Designing a minibinder against a MarR family regulator

The target is a MarR family transcriptional regulator from Actinomycetes.

Target sequence: MTTSLPLWQLSCFGFAELAESVQRTHSALSQKVAAMRTAGWVQTVVGDDARTRKVMLTDQTRRVVDRLAAEWRAAEAAVADLEAGIPYPLSQVVTDIERALERQSFHDRIAEKLAEDPAWD

Starting binder sequence: SLSGRSKLMYLYFKKRYPKMPKEVFEFLDEAFEAAKKAKTPEEKKEAKKLLQAAAFSFLLFLEEEEEEEEE

Modelled complex:
């Protein structure tokens, strides 16, 4: 028997397992799976145990998922480079900005500047 | 409180995918972090399952975005 191994056969999700992983009801997950199957992102597989349904990602999804993973890793690396090149921890800078905006929102800061500009009137 | 790293990641992906729900980004962030932290074979297996579930959520968002234009 010369069959290629399905791409996600070792990573197939049973409906209960997938629902648990995404913390959703079976009903909510079933609706999402149906839409995904119609769009060609997933397929359902029924094994010898007919009461068990499994969801597999199709070959169509592999390229998209691989590109997403590559983009995610690149973005993480770029953030790390940025953090290594500045004199202050990025998280501390973000925290300080958040505190300043709590004292006066960005919207109010803009409104204040517009009130000073004769062209805005 | 999210790290500055996570916030920069979110700003990038929000610009890249303007209609992506924040919940989908958060799921991806959790899944990729689990994959980075996984050391044992069992942890790696669970991280793969989480990544696949997060990828499913992302693909659903992409499909929903394409269909909104046709109504």
């Amino acid at each position: 028997m010369t069959t290629s191994l399905p791409l996600w056969q070792l990573s197939c999700f049973g409906f209960a397992e997938l629902a648990e992983s995404v913390q959703r009801t079976h009903s909510a997950l079933s609706q999402k799976v149906a839409a995904m199957r119609t769009a060609g992102w997933v397929q359902t597989v029924v094994g010898d145990d007919a009461r068990t349904r499994k969801v597999m990602l199709t070959d169509q999804t592999r390229r998209v998922v691989d590109r997403l993973a590559a983009e995610w890793r690149a973005a993480e690396a770029a953030v790390a480079d940025l953090e290594a090149g500045i004199p202050y921890p990025l998280s501390q800078v973000v925290t300080d900005i958040e505190r300043a905006l709590e004292r006066q929102s960005f919207h109010d800061r803009i409104a204040e500047k517009l009130a000073e500009d004769p062209a805005w009137d | 409180s999210l790290s500055g790293r996570s916030k920069l990641m979110y700003l990038y992906f929000k610009k890249r995918y303007p209609k992506m729900p924040k919940e989908v980004f958060e799921f991806l962030d959790e899944a990729f972090e689990a994959a980075k932290k996984a050391k044992t074979p069992e942890e790696k297996k669970e991280a793969k399952k989480l990544l696949q579930a997060a990828a499913f959520s992302f693909l659903l968002f992409l499909e929903e975005e394409e269909e909104e234009e046709e109504e």

All structures and outcomes here are computed predictions, and none has been checked by experiment.

1. What's the binding verdict on F27H and L60I in the binder? Prediction: Favorable, with stronger binding. H27 gives up a faint contact with target S21 and V22, while I60 stays against target K32 but leaves M36. The benefit may be indirect, since binder L59 now meets target V65, binder L62 meets target W41, and binder E64 forms a salt bridge with target K32. This design becomes the parent, the best so far, on which further substitutions are made.

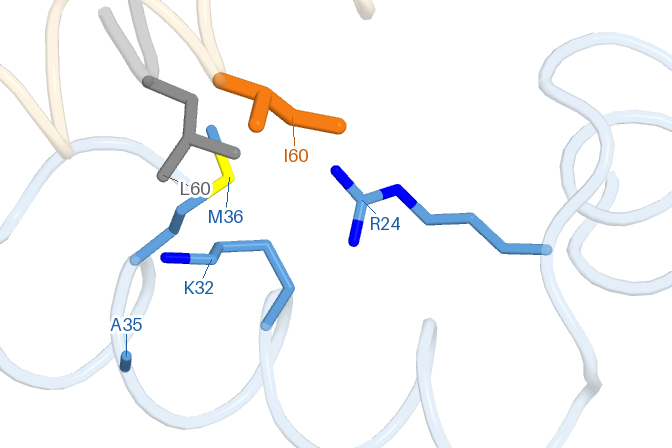
L60I beside target R24, K32, A35 and M36, with the old side chain gray, the new one orange and target residues blue. These views use one predicted model apiece and draw its polar contacts as dashes; a bond that most other predictions lack is treated as absent in the text.

2. Do F13D and F25W disrupt the binder's association with the target? Prediction: Yes, severely. In the parent, binder F13 lies against target E71, W72 and A75, and binder F25 also meets W72. The new design cannot be placed reliably, so its contacts are unknown. An aspartate near target E71 could trade hydrophobic contact for repulsion, though the bulkier tryptophan may share the blame.

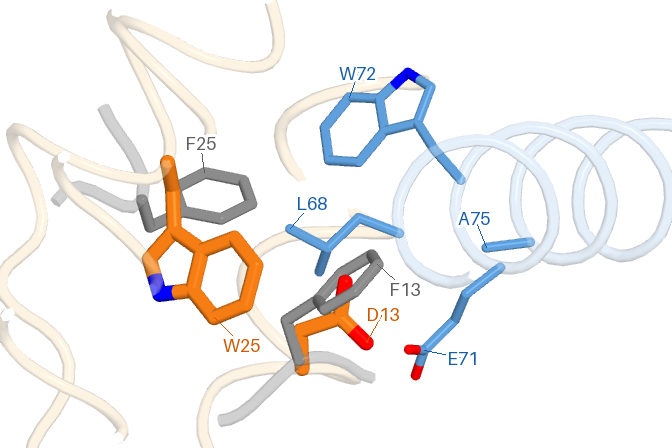
F13D and F25W with target L68, E71, W72 and A75.

3. Is binding better after K36L and A55P, or not? Prediction: It's worse, so the parent stays. L36 cannot keep the lysine's salt bridge to target E76. P55 makes fuller contact with target V65 than alanine does, but proline lacks a backbone hydrogen-bond donor and may strain the binder's third helix.

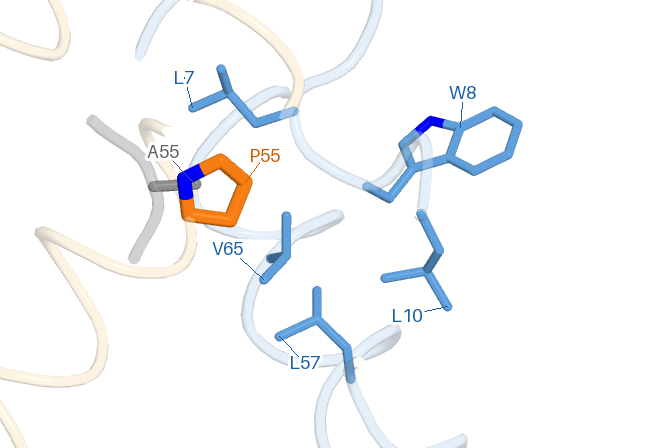
A55P with target L7, W8, L10, L57 and V65.

4. Do L8I and A53G leave binding unchanged? Prediction: No, binding goes up. In the first helix, I8 keeps the leucine's contacts with target V79 and L90 and adds V94, suggesting that its shape suits this hydrophobic patch. G53 eases off target S21, while binder F56 gains target V22. Either substitution could be responsible, and both enter the parent.

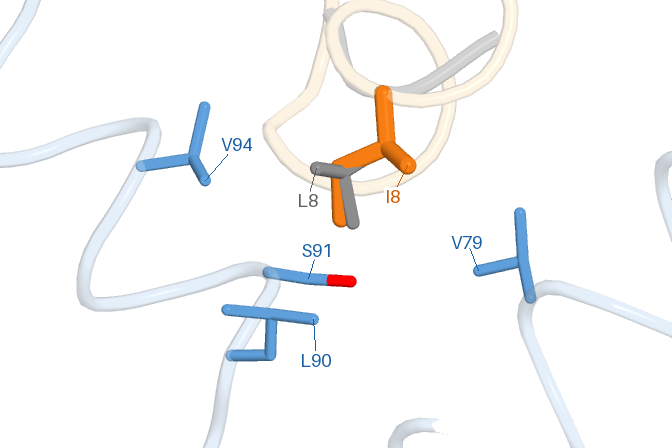
L8I among target V79, L90, S91 and V94.

5. Should H27F and K48Y go into the affinity-maturation round? Prediction: No; they seem to undermine binding. Restoring F27 firms up contact with target S21. In the third helix, however, K48 rests against target L10, whereas Y48 only grazes target Q9. That loss may outweigh anything the phenylalanine adds.

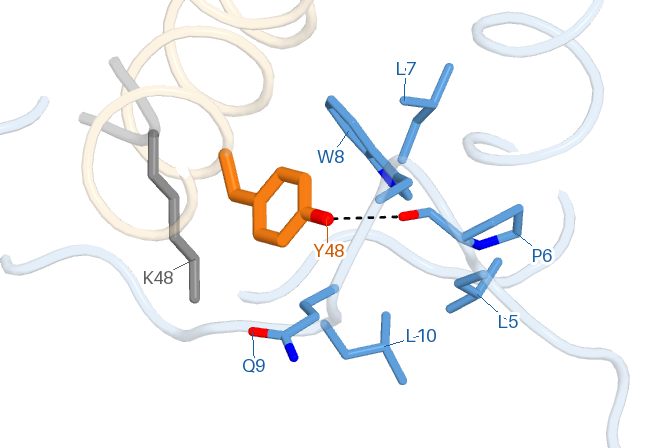
K48Y beside the target stretch from L5 to L10.

6. Are Q52M and L62F a good idea or a bad idea for binding? Prediction: A bad idea; binding drops. Both third-helix positions change partners: residue 52 moves from target L10 and F13 to S11 and L57, and residue 62 from target W41 to V64. The new contacts appear to be poor replacements for the old.

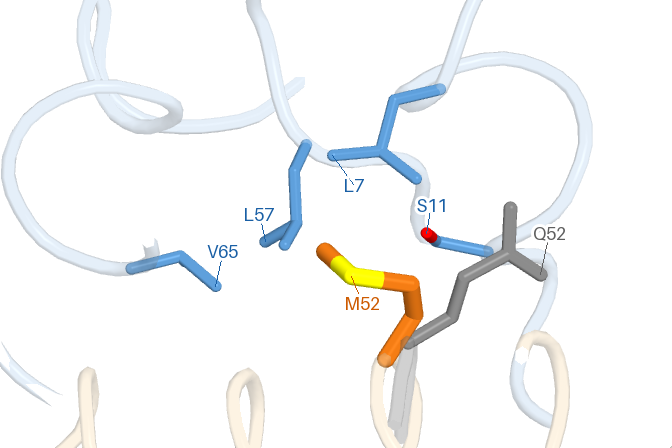
Q52M with target L7, S11, L57 and V65, the old binder overlaid on the new pose.

7. What's the binding verdict on A55L and L62W? Prediction: Unfavorable, with weaker binding. L55 meets target V65 as alanine does, and W62 keeps target W41 while adding V64. Elsewhere, binder Y12, F32 and F56 lose target A75, L7 and F13, respectively. The added bulk may alter how the binder sits, but the local contacts do not explain the decline.

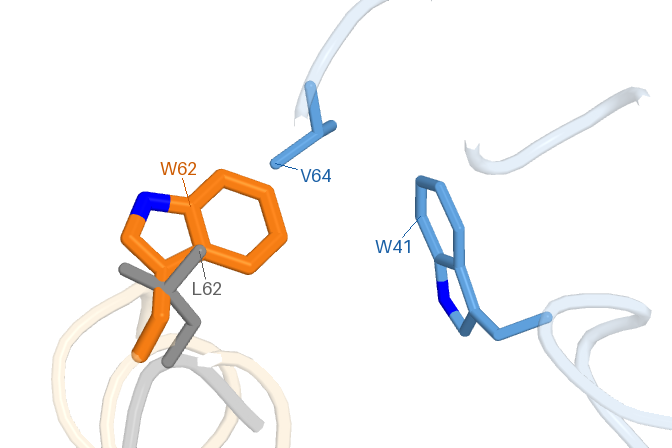
L62W with target W41 and V64.

8. Do F13R and E66V disrupt association with the target? Prediction: Yes, association is greatly weakened. Binder F13 fits against target E71, W72 and A75, but R13 merely brushes W72. V66 loses the glutamate's hydrogen bond to target W41. The binder shifts, and its F25 and L28 come away from target W72 and L68, respectively. As with F13D, a charge seems ill suited to position 13, though neither design tests it alone.

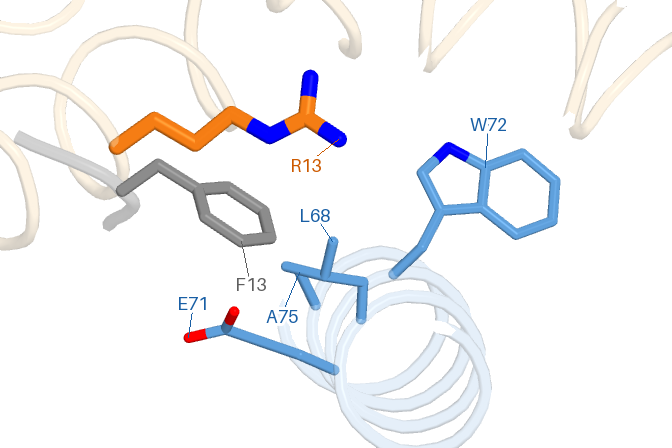
F13R with target L68, E71, W72 and A75.

9. Is binding better after K36E and L62H, or not? Prediction: No, it's worse. E36 replaces a salt bridge to target E76 with a nearby like charge, and the more polar H62 retains little of the leucine's contact with target W41. Repulsion and lost hydrophobic packing may both contribute.

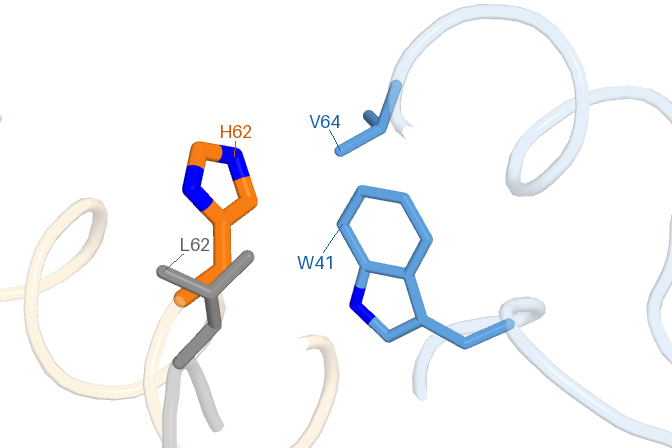
L62H with target W41 and V64.

10. Do L62A and E64Q leave binding unchanged? Prediction: No, binding goes down. The short A62 no longer reaches target W41, and neutral Q64 forfeits the salt bridges to target R24 and K32. Either loss could loosen the far end of the third helix.

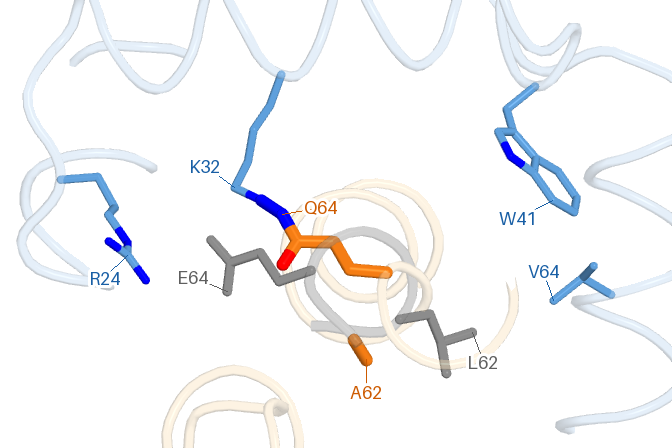
E64Q and L62A with target R24, K32, W41 and V64.

11. Should R16L and A47L go into the affinity-maturation round? Prediction: No; they seem to weaken binding. L16 still touches target E71 but cannot form the arginine's salt bridge, and binder Y17 loses its hydrogen bond to the same glutamate. Depriving that charge of polar partners is probably costly. A47 only skims target L5, and L47 finds no lasting contact.

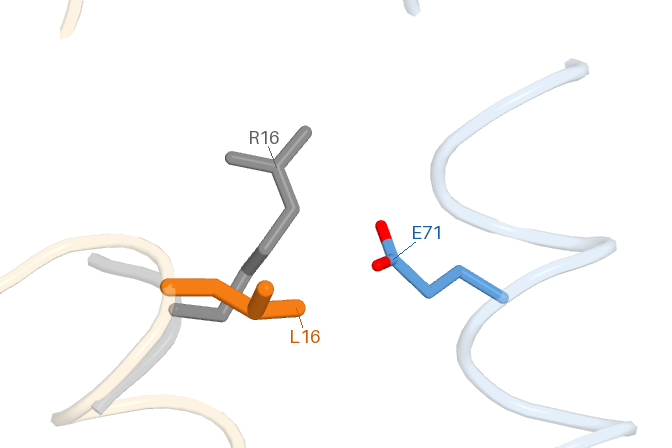
R16L with target E71.

12. L28I with L59Y: good idea or bad idea for binding? Prediction: Bad idea; binding drops sharply. I28, in the second helix, keeps target W72 but loses L68. Y59 leaves target W41, adds M36 and V64, and hydrogen-bonds to the target backbone at T61 and V65. Meanwhile, binder F32 and L51 lose target L7, and binder K48 loses target L10. Accommodating the larger ring may cost more than its new bonds repay.

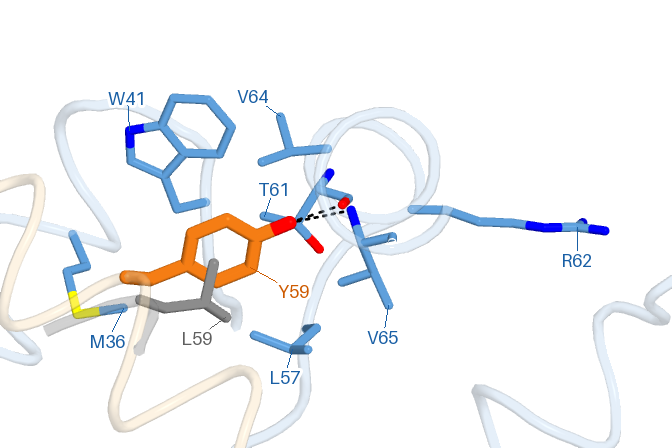
L59Y among target M36, W41, L57, T61, V64 and V65.

13. What's the binding verdict on K36L and A38V? Prediction: Indifferent, with no real change, so the parent stays. Binder loop position 38 has no stable target contact with either side chain. L36 again gives up the salt bridge to target E76, but binder E33 also stops sitting near that like charge. The bridge appears dispensable, which points to proline as the likelier problem in design 3.

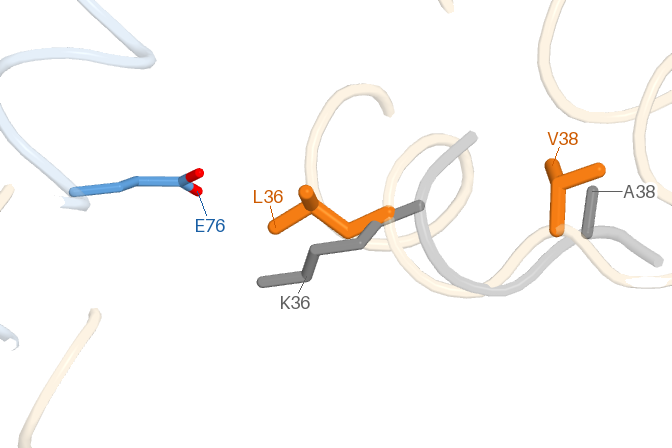
K36L and A38V with target E76.

14. Do A35D and F56M disrupt association with the target? Prediction: Yes, by a large margin. Binder F56 sits among target F13, L18, V22, M36 and V55. M56 exchanges target F13 and V55 for V42 and L57, and its flexible chain may fill this hydrophobic pocket less well than a ring. D35 loses a slight touch on target T3 and adds a charge to the second helix, which could also matter.

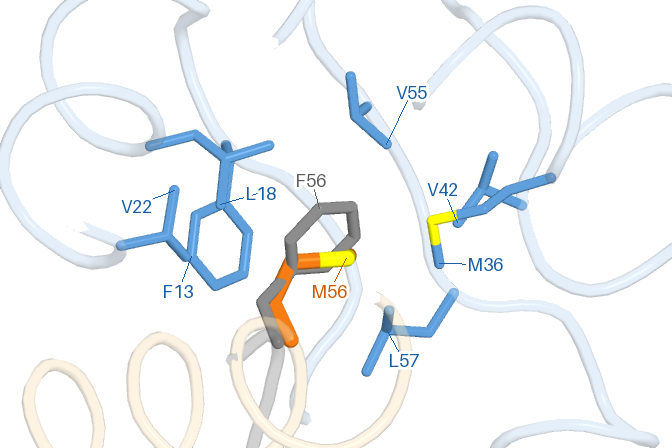
F56M among target F13, L18, V22, M36, V42, V55 and L57.

15. Is binding better after R16N and L51G, or not? Prediction: Not better; about the same, and neither is kept. N16 replaces the salt bridge to target E71 with a hydrogen bond, so a polar partner, which leucine cannot supply, may be enough. G51 sheds most of the leucine's contact with target L5, L7 and L10, suggesting that this packing contributes little.

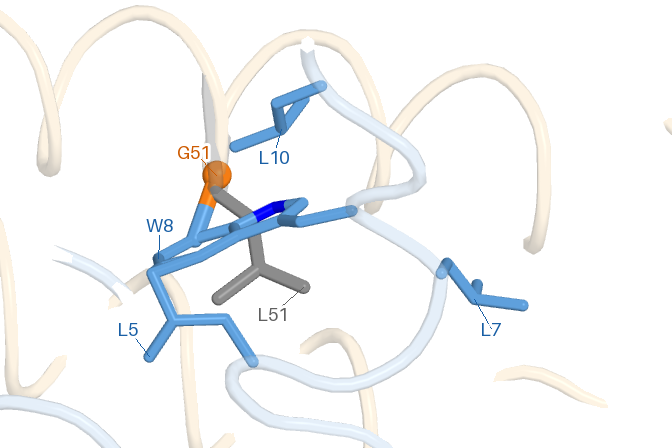
L51G with target L5, L7, W8 and L10.

16. Do A35V and L51Y leave binding unchanged? Prediction: Yes, essentially unchanged, and the parent stays. V35 loses the alanine's faint contact with target T3. Y51 keeps target L10 and swaps L5 and L7 for W8. With both glycine and tyrosine tolerated, position 51 seems permissive, perhaps because the target loop it faces can adapt.

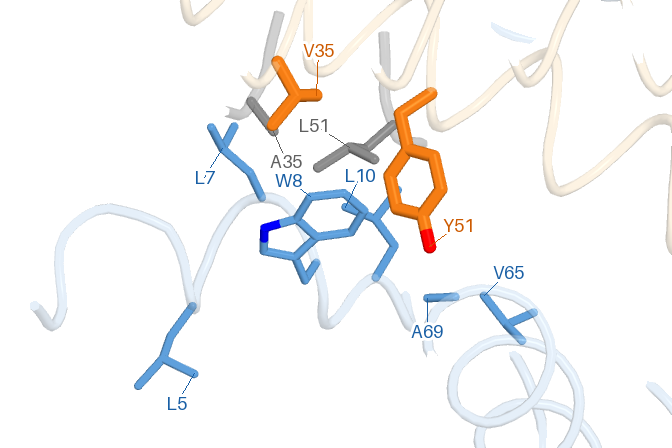
L51Y and A35V with target L5, L7, W8, L10, V65 and A69.

17. Should M9Y and R16L go into the affinity-maturation round? Prediction: No; they seem to undermine binding. Y9 keeps the methionine's contacts with target A75, E76 and V79 but loses W72. L16 again removes the salt bridge to target E71, and binder Y12 loses its hydrogen bond and packing there. Since R16L also appears in the weaker design 11, the tyrosine's own effect is uncertain.

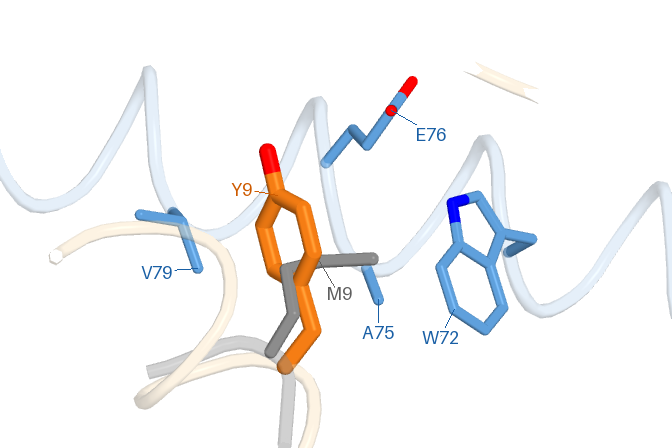
M9Y with target W72, A75, E76 and V79.

18. A55I with E63F: good idea or bad idea for binding? Prediction: Good idea; affinity rises. I55 keeps contact with target V65. F63 surrenders a salt bridge to target K32 but lies against that lysine, retains target M36 and W41, and adds A35 and A39. This largely nonpolar surface plausibly suits a ring better than a carboxylate, though the substitutions' effects cannot be separated. Both enter the parent.

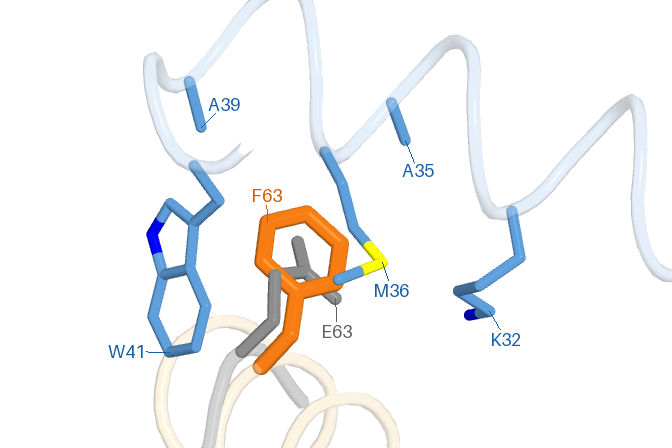
E63F with target K32, A35, M36, A39 and W41.

19. What's the binding verdict on F25A and F56Y? Prediction: Unfavorable, with weaker binding. A25 cannot reach target W72 as phenylalanine does, and binder L28 loses W72 too. Y56 hydrogen-bonds to the backbone of target V55 and gains L57, but leaves target V33, M36 and V42. The new bond apparently fails to offset the lost hydrophobic contacts.

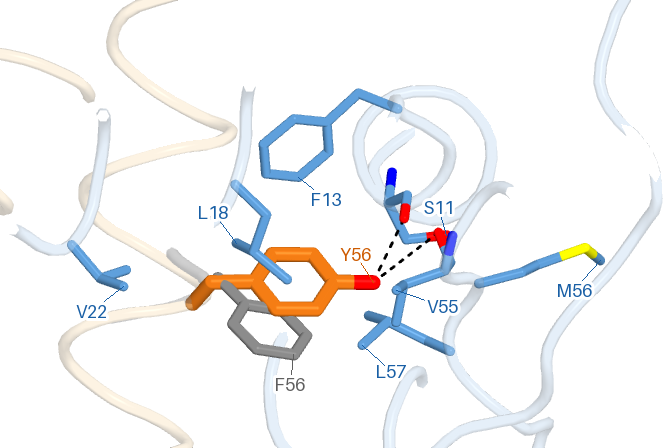
F56Y with target F13, L18, V22, V55 and L57.

The best overall is design 18, which carries L8I, F27H, A53G, A55I, L60I and E63F. It is predicted to bind far better than the starting binder, and its interface is modelled with confidence.

Final sequence: SLSGRSKIMYLYFKKRYPKMPKEVFEHLDEAFEAAKKAKTPEEKKEAKKLLQGAIFSFLIFLFEEEEEEEE

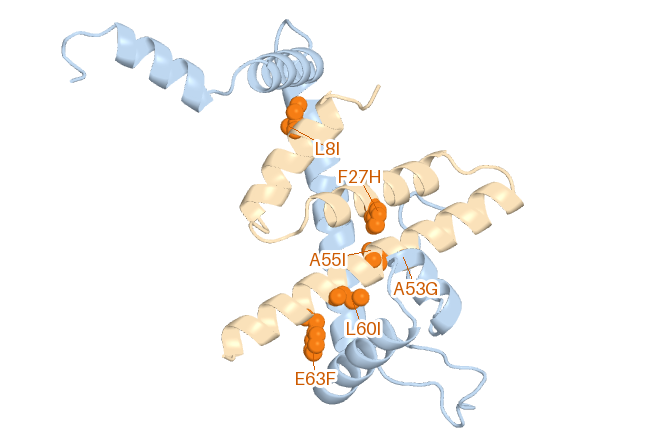
The final complex, with the target pale blue, the binder pale orange and side chains that differ from the start as orange spheres.

What does this target want from a binder? Because the substitutions come in pairs, preferences at single positions are inferences. In the first two helices, the predictions favor hydrophobic side chains: binder M9, F13, F25, L28 and F32 around target W72, and binder I8 against target V79, L90 and V94. They also favor polar partners for target E71, supplied by binder Y12, Y17 and either arginine or asparagine at position 16.

Along the third helix, they favor binder F56 in the pocket lined by target L18, M36 and V55, and binder F63 on the surface around target A35, A39 and W41. Aliphatic binder residues I55 and L59 suit target V65, binder L62 suits target W41, and acidic binder E64 complements target R24 and K32.

Binder positions 38 and 51 look tolerant, and the salt bridge from position 36 looks optional. The predictions argue against a charge at binder position 13, leucine at 16, proline at 55, tyrosine at 59, and the replacements tried for F25, F56 and L62. New contacts, even hydrogen bonds, do not by themselves improve predicted binding, particularly when existing hydrophobic packing is lost.